# Shaping a Minibinder for Ribosome-Binding Factor A

The starting design is a helical minibinder of 70 residues that lays its first and third helices against ribosome-binding factor A from a bacterium of the Terrabacteria group. All structures and outcomes described here are computed predictions that no experiment has verified.

Target sequence: MSQQRADRVAEAIKREISDLIQQGRIKDVRVSGLISITDVEVSGDLHHAKVYVSIFGEPAAQQQTMEGLQSAVGFIRSVLGKNMTLRFTPELHFMLDQSAERFANIDALLNRIKQGEGEKTEGNEQSDEENPSDHP

Starting binder sequence: HLSEEEVKALLYSLIFELIYKIQTGKATEEDVEELRERYNELAALDKKGEKKISSIFEDAVRYFLRLKNQ

The two are predicted to dock like this:
Amino acid sequence: MSQQRADRVAEAIKREISDLIQQGRIKDVRVSGLISITDVEVSGDLHHAKVYVSIFGEPAAQQQTMEGLQSAVGFIRSVLGKNMTLRFTPELHFMLDQSAERFANIDALLNRIKQGEGEKTEGNEQSDEENPSDHP
Amino acid sequence: HLSEEEVKALLYSLIFELIYKIQTGKATEEDVEELRERYNELAALDKKGEKKISSIFEDAVRYFLRLKNQ
Repeated sequence: MSQQRADRVAEAIKREISDLIQQGRIKDVRVSGLISITDVEVSGDLHHAKVYVSIFGEPAAQQQTMEGLQSAVGFIRSVLGKNMTLRFTPELHFMLDQSAERFANIDALLNRIKQGEGEKTEGNEQSDEENPSDHP
Repeated sequence: HLSEEEVKALLYSLIFELIYKIQTGKATEEDVEELRERYNELAALDKKGEKKISSIFEDAVRYFLRLKNQ
């Protein structure tokens, strides 16, 4: 089997699961709020799919949603099999994608930049040794 | 004047604040229009950042439309 086919199956899985979530078709109450499928990786033999999920919210809500998705995996696989006309439906492995939290930490960085000029000790340069870098 | 990195950080902050409003059901259509504008500005400055959050942006807009149709 080619890697090209696995990639196309992955793109189709991403689209189908995203549509299921956005249409509200997963009825487990733990699956709620803003949920995004950010990536899908399918094994070369098409038997396994890693599904990366971004969940906007507190860690407890993230855990609840992940548990709800796992509970609904049978339903999700059933829809994939029907809509994608697969000879066999891959096992789904849901993985929490926390890369969005790194972007959210930018607020903390901006706050330090805005406050740093007023709260840093500016008079500590006497003890500093010269450090040659690309700028001193 | 703001550096390019400071502009990017502000855009991320604004984008996620608007997404938070969408998640909590408090967003207006004007908020979604602003989200789209800020996302487009990010795309012009930081292609890597745009690619990292593109799915989240699209899903936030779809989520807003779903909430408004309830």

On binder helix 1, Ala9, Leu10 and Tyr12 lie along the target helix bearing Phe103, Ile106 and Leu110, while the binder's Phe16, Tyr20 and Gln23 gather around target Phe56. Helix 3 is more polar: Ser55 and Asp59 hydrogen-bond to target Ser36, and Arg62 forms a salt bridge with target Asp19. Below, target residues are always identified as such, and all others belong to the binder.

## 1. K52R, I56R and R66K

Lys52 touches target Phe103 near the like-charged target Arg102, Ile56 rests on target Ser54, and Arg66 hydrogen-bonds to the backbone of target Ile21. Versus the starting design, this variant is probably a much weaker binder.

It cannot be placed reliably on the target. Burying a charge at position 56 may be costly, though the other swaps could share the blame.

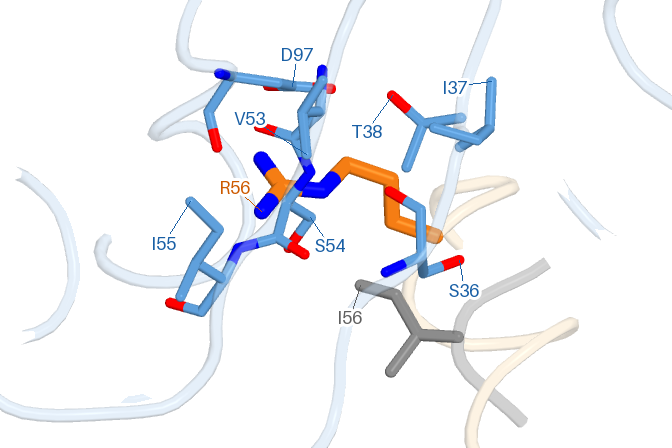
I56R overlaid on the earlier design's pose near target Ser36, Thr38 and Ser54, with the old side chain gray, the new one orange and target residues blue. Here and below, any dashes link polar atoms that lie close in one sampled model; the text follows the consensus of the predictions, so the two can differ.

## 2. Q23K and Y63W

Gln23 touches target Leu34 and hydrogen-bonds to the backbone of target Phe56, while Tyr63 covers target Gly33 and Leu34. Following these swaps, the complex shows greatly impaired predicted binding.

No dependable arrangement emerges. Both replacements are larger, so crowding around target Leu34 is one possible cause.

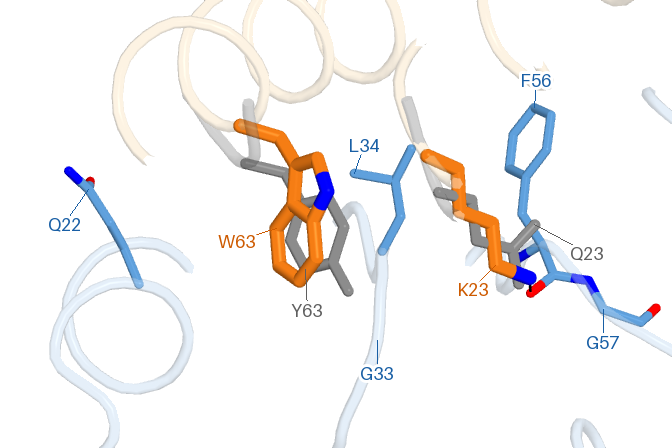
Q23K and Y63W beside target Gly33, Leu34 and Phe56.

## 3. Y12Q and K52L

Tyr12 and Lys52 both contact target Phe103, and Tyr12 also reaches target Ile106. The predicted interaction between the target and this variant suffers badly.

Its contacts are uncertain. Changing both neighbours of target Phe103 at once may leave that ring poorly supported.

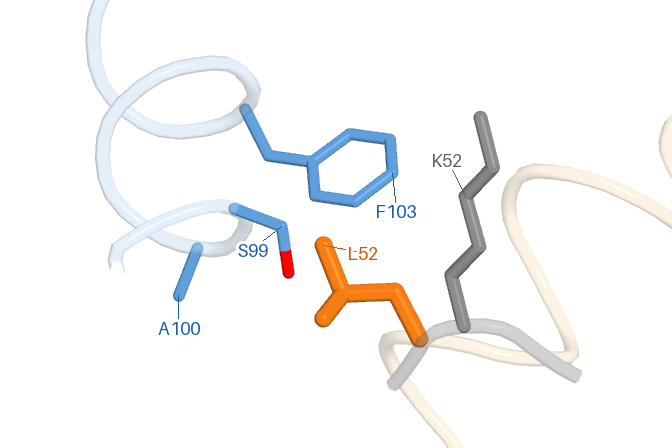
K52L overlaid on the earlier design's pose, with target Ser99, Ala100 and Phe103.

## 4. I53F and Y63Q

Ile53 sits against target Phe103, and Tyr63 against target Gly33 and Leu34. Set against the starting design, the variant is expected to bind far more weakly.

The model settles on no clear complex. Glutamine lacks a flat face to cover the target loop, and phenylalanine may be too bulky at position 53.

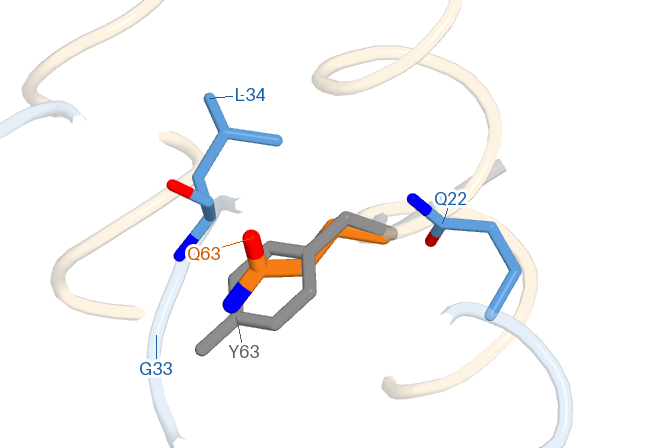
Y63Q overlaid on the earlier design's pose, with target Gln22, Gly33 and Leu34.

## 5. K48R and Y63W

Lys48 lies in a loop without lasting target contact, whereas Tyr63 meets target Gly33 and Leu34. Versus the starting design, this variant is probably much the weaker binder.

Its position on the target is unresolved. Because K48R is conservative and Y63W also appears in variant 2, suspicion falls on the oversized tryptophan ring.

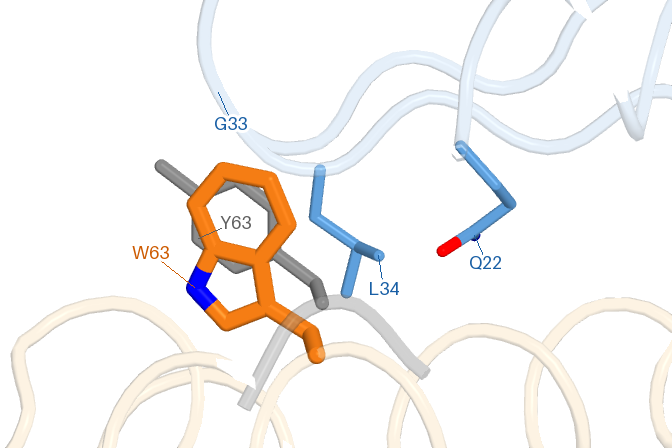
Y63W beside target Gln22, Gly33 and Leu34.

## 6. A9L, Q23F and R66K

Ala9 touches target Leu110, Gln23 lies against target Leu34 and Phe56, and Arg66 reaches target Ile21 and Gln22. Following these swaps, the modelled complex shows impaired binding.

There are no trustworthy new contacts to explain the loss. The starting design remains the best so far.

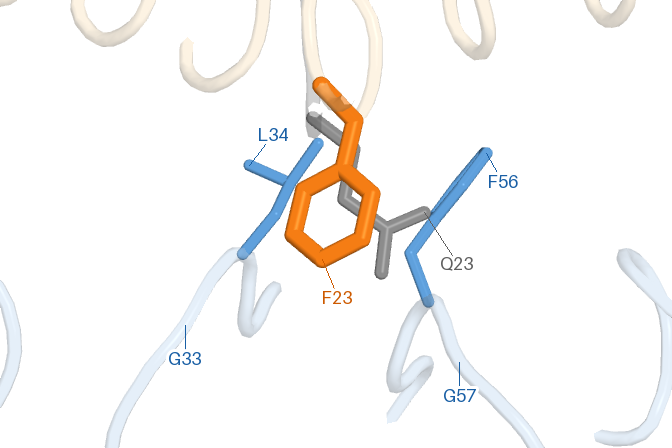
Q23F among target Gly33, Leu34, Phe56 and Gly57.

## 7. Y20W and R66F

Tyr20 leans on target Phe56, and Arg66 donates a hydrogen bond to the backbone of target Ile21. The computed interaction between the target and this variant suffers.

Trp20 spans target Phe56 and Gly57, but Phe66 finds no stable partner, and Leu10 leaves target Leu110. A phenyl ring cannot replace arginine's hydrogen bond, which may contribute to the loss despite new polar contacts elsewhere.

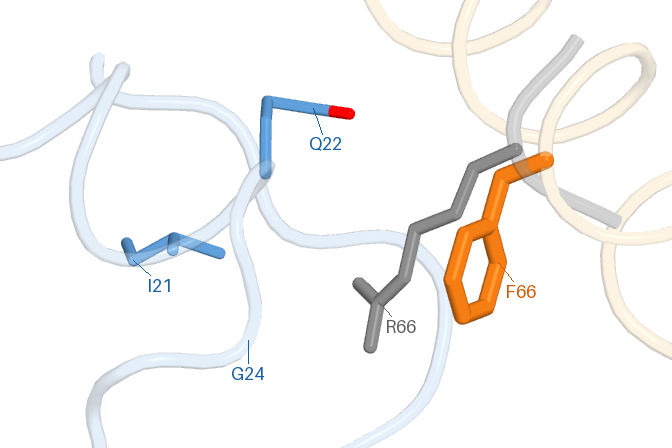
R66F near target Ile21, Gln22 and Gly24.

## 8. F16I, E17K and Q23A

Phe16 bridges target Phe56 and Phe103, Glu17 has no regular partner, and Gln23 contacts target Leu34 and Phe56. Set against the starting design, the variant is predicted to bind far more tightly, and it becomes the best design so far.

Ile16 fits against target Phe103 and Ala104, Lys17 reaches target Ile106, and Ala23 keeps glutamine's neighbours without its hydrogen bond. Elsewhere, Leu2 meets target Ile113, and Lys52 leaves target Phe103 for a salt bridge with target Asp97. Smaller side chains at 16 and 23 may let the binder settle differently, though no single swap can be credited.

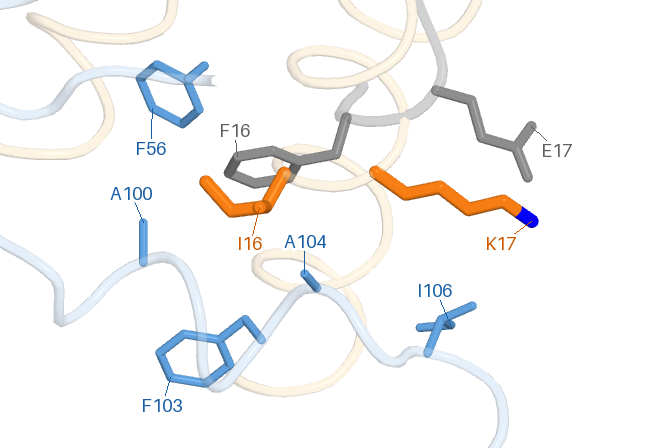
F16I and E17K with target Phe56, Phe103, Ala104 and Ile106.

## 9. Y20A, K52L and Y63Q

In the new best design, Tyr20 touches target Phe56 and Ala104, Lys52 bonds to target Asp97 and Ser99, and Tyr63 covers target Gly33 and Leu34. Versus that design, this variant is probably a far weaker binder.

No convincing complex forms in the model. Removing both aromatic rings and a charged amine plausibly weakens several anchors together.

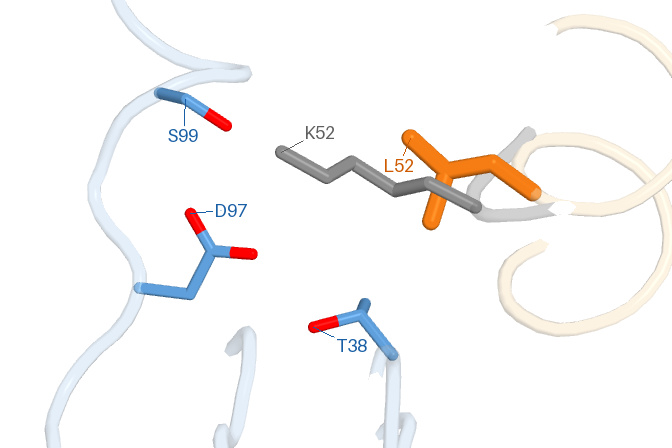
K52L overlaid on the earlier design's pose, with target Thr38, Asp97 and Ser99.

## 10. H1N and D59L

His1 hydrogen-bonds through its backbone to target Glu117, while Asp59 touches target Gln22 and hydrogen-bonds to target Ser36. Following these swaps, predicted binding is severely impaired.

The new geometry is uncertain. D59L is the likelier cause, since asparagine retains the backbone at position 1, whereas leucine's side chain cannot accept a hydrogen bond.

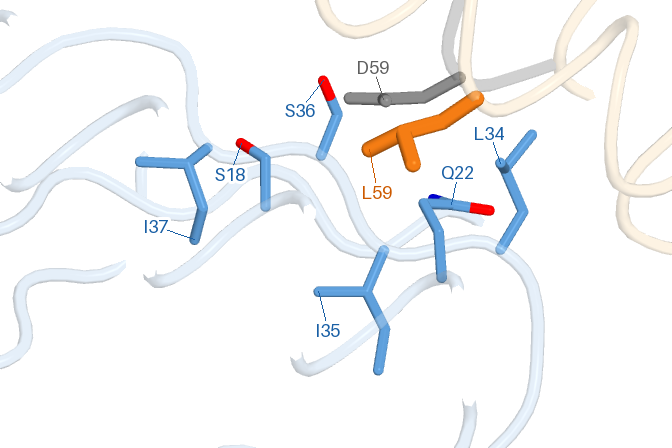
D59L overlaid on the earlier design's pose near target Gln22, Ser36 and Ile37.

## 11. I16L and Y63I

Ile16 contacts target Phe103 and Ala104, and Tyr63 lies over target Gly33 and Leu34. The modelled interaction with this variant suffers greatly.

It has no well-defined placement. Both replacements are hydrophobic, which suggests that shape matters at one or both sites: leucine branches at a different carbon, and isoleucine offers no ring.

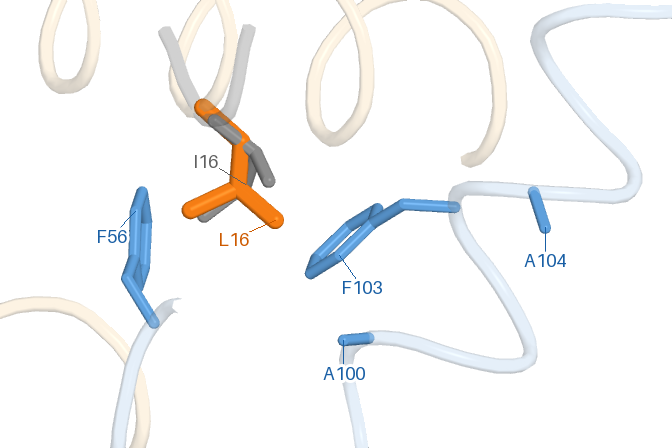
I16L among target Phe56, Ala100, Phe103 and Ala104.

## 12. I16V, A23M and R66L

Ile16 meets target Phe103 and Ala104, Ala23 meets target Leu34 and Phe56, and Arg66 bonds to the backbone of target Ile21 and Gln22. Compared with the best design so far, the variant is expected to bind much more weakly.

Its contacts cannot be read reliably. Valine may underfill its site, methionine may crowd its own, and leucine cannot make arginine's hydrogen bonds.

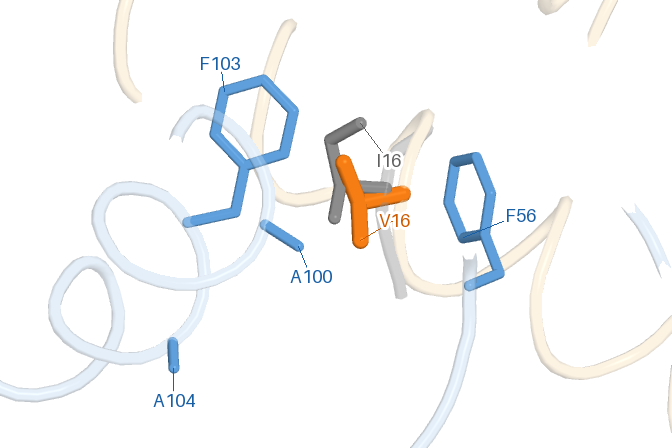
I16V among target Phe56, Ala100, Phe103 and Ala104.

## 13. Y12R and Y63F

Tyr12 rests on target Phe103, and Tyr63 on target Gly33 and Leu34. Versus the best design so far, this variant is probably the stronger binder, and both swaps are carried forward.

Arg12 and Phe63 keep those same partners, so the hydroxyl at 63 appears dispensable. Ser13 gains a hydrogen bond to the backbone of target Ala104 and Glu6 meets target Leu109, while Lys17 leaves target Ile106. A better seating of helix 1 may explain the gain, but either swap could be responsible.

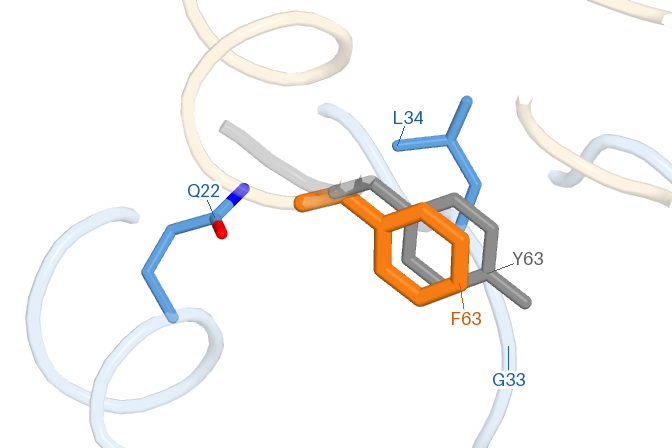
Y63F beside target Gln22, Gly33 and Leu34.

## 14. E6W and I16Y

Glu6 touches target Leu109, and Ile16 nestles among target Ala100, Phe103 and Ala104. Following these swaps, the complex shows impaired predicted binding.

Trp6 reaches target Leu110 and Ile113, and Tyr16 exchanges target Ala104 for target Phe56. Ser13 loses its hydrogen bond to target Ala104, and Leu10 leaves target Leu109. The larger rings seem to gain contacts at their neighbours' expense.

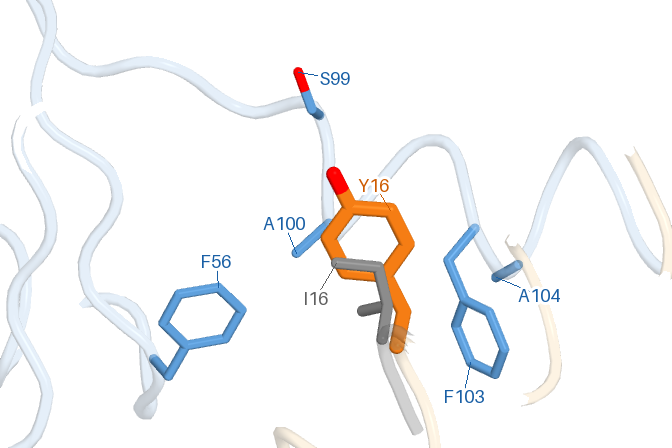
I16Y with target Phe56, Ala100, Phe103 and Ala104.

## 15. L2G, I19Y and Y20F

Leu2 contacts target Ile113, while Ile19 and Tyr20 both touch target Phe56. The predicted interaction with this variant suffers heavily.

The model offers no secure structure for the complex. Glycine removes a hydrophobic side chain and Tyr19 may crowd target Phe56, but these effects cannot be separated from the lost hydroxyl at 20.

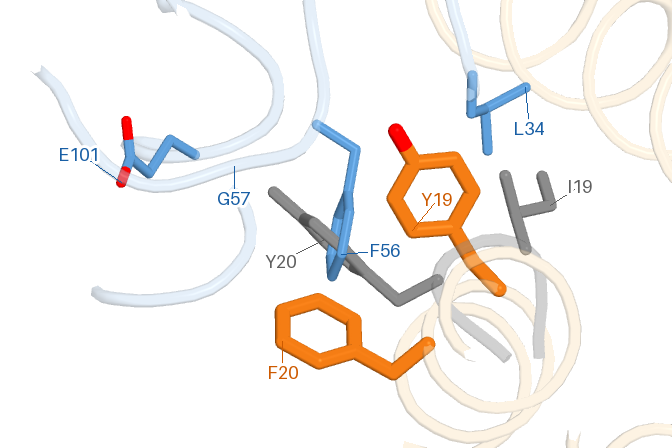
I19Y and Y20F near target Leu34, Phe56, Gly57 and Glu101.

## 16. I16Y and S55Q

Ile16 sits among target Ala100, Phe103 and Ala104. Ser55 hydrogen-bonds to target Lys14 and, through its backbone, to target Ser36. Set against the best design so far, the variant is computed to bind more weakly.

Gln55 still touches target Lys14 but makes neither bond. Tyr16 adds contact with target Phe56, while Ser13 again parts from target Ala104. This echo of variant 14 suggests that tyrosine at 16 disturbs helix 1.

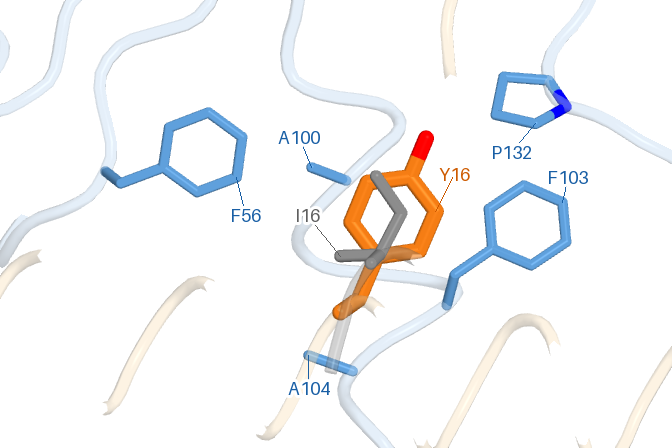
I16Y beside target Phe56, Ala100, Phe103 and Ala104.

## 17. D46S and I56M

Asp46 is a loop residue with no persistent target contact, and Ile56 lies against target Thr38 and Phe56. Versus the best design so far, this variant is probably the stronger binder, and both swaps are kept.

Met56 retains those partners and extends to target Ala100, while Lys51 gains a salt bridge with target Asp39. Ser46 remains unengaged. Flexible methionine probably fills the space better, although an indirect effect of removing the loop's negative charge is possible.

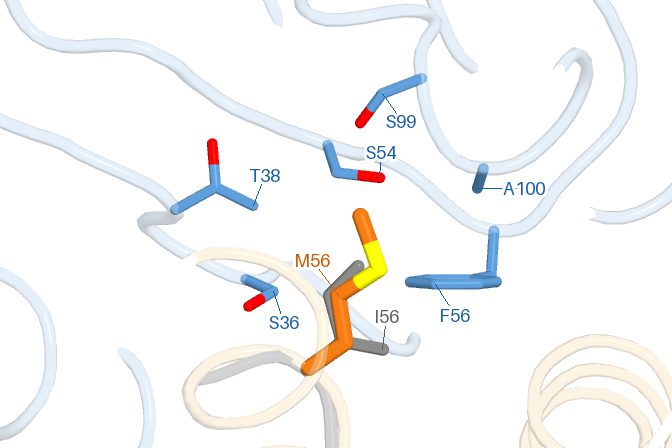
I56M among target Thr38, Ser54, Phe56 and Ala100.

## 18. R12Y, I16F and M56I

These swaps restore starting residues. Arg12 touches target Phe103; Ile16 touches target Phe56, Ala100, Phe103 and Ala104; and Met56 touches target Thr38, Phe56 and Ala100. Following the reversions, the modelled complex shows greatly impaired binding.

Tyr12 still meets target Phe103, but Phe16 misses both target alanines and Ile56 falls short of target Ala100. Leu2, Glu6 and Leu10 also lose contacts along the target helix. The replaced residues, taken together, seem to support a closer fit.

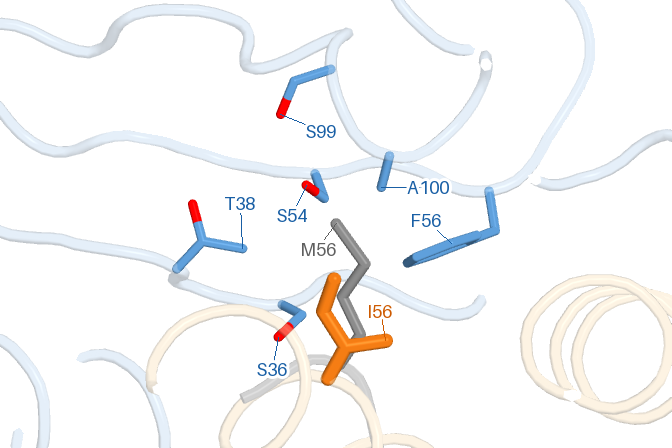
M56I among target Thr38, Ser54, Phe56 and Ala100.

## The resulting design

Variant 17 is the best design overall and is predicted to bind far more strongly than the start. It carries Y12R, F16I, E17K, Q23A, D46S, I56M and Y63F.

Final binder sequence: HLSEEEVKALLRSLIIKLIYKIATGKATEEDVEELRERYNELAALSKKGEKKISSMFEDAVRFFLRLKNQ

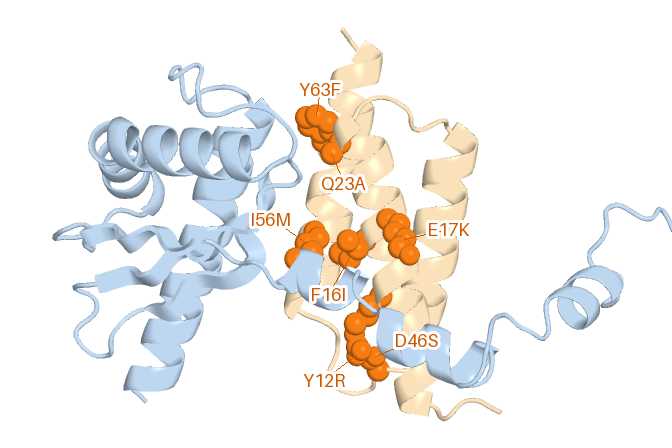
The whole final complex, with the target pale blue, the binder pale orange and side chains that differ from the start as orange spheres.

## What this target wants from a binder

The predictions favor a closely fitted hydrophobic centre around target Phe56, Ala100, Phe103 and Ala104. The binder supplies it with branched Ile16 and flexible Met56, supported by Arg12, Ile19, Tyr20 and Ile53. Near target Leu34, the favored pairing is a small alanine at 23 and a phenyl ring at 63. Leu2 and Leu10 extend the nonpolar surface to target Ile113 and Leu109.

Around this centre, the predictions favor polar anchors. Ser13, Ser55, Asp59 and Arg66 provide hydrogen bonds, while Glu6, Lys51, Lys52 and Arg62 pair with target Arg112, Asp39, Asp97 and Asp19, respectively.

The predictions argue against aromatic rings at 16, long or bulky side chains at 23, arginine at 56, tryptophan or nonaromatic residues at 63, and replacing the anchors at 52, 55, 59 and 66. Because every variant combines swaps, these preferences are inferences, best supported where a pattern recurs, as at positions 16 and 63.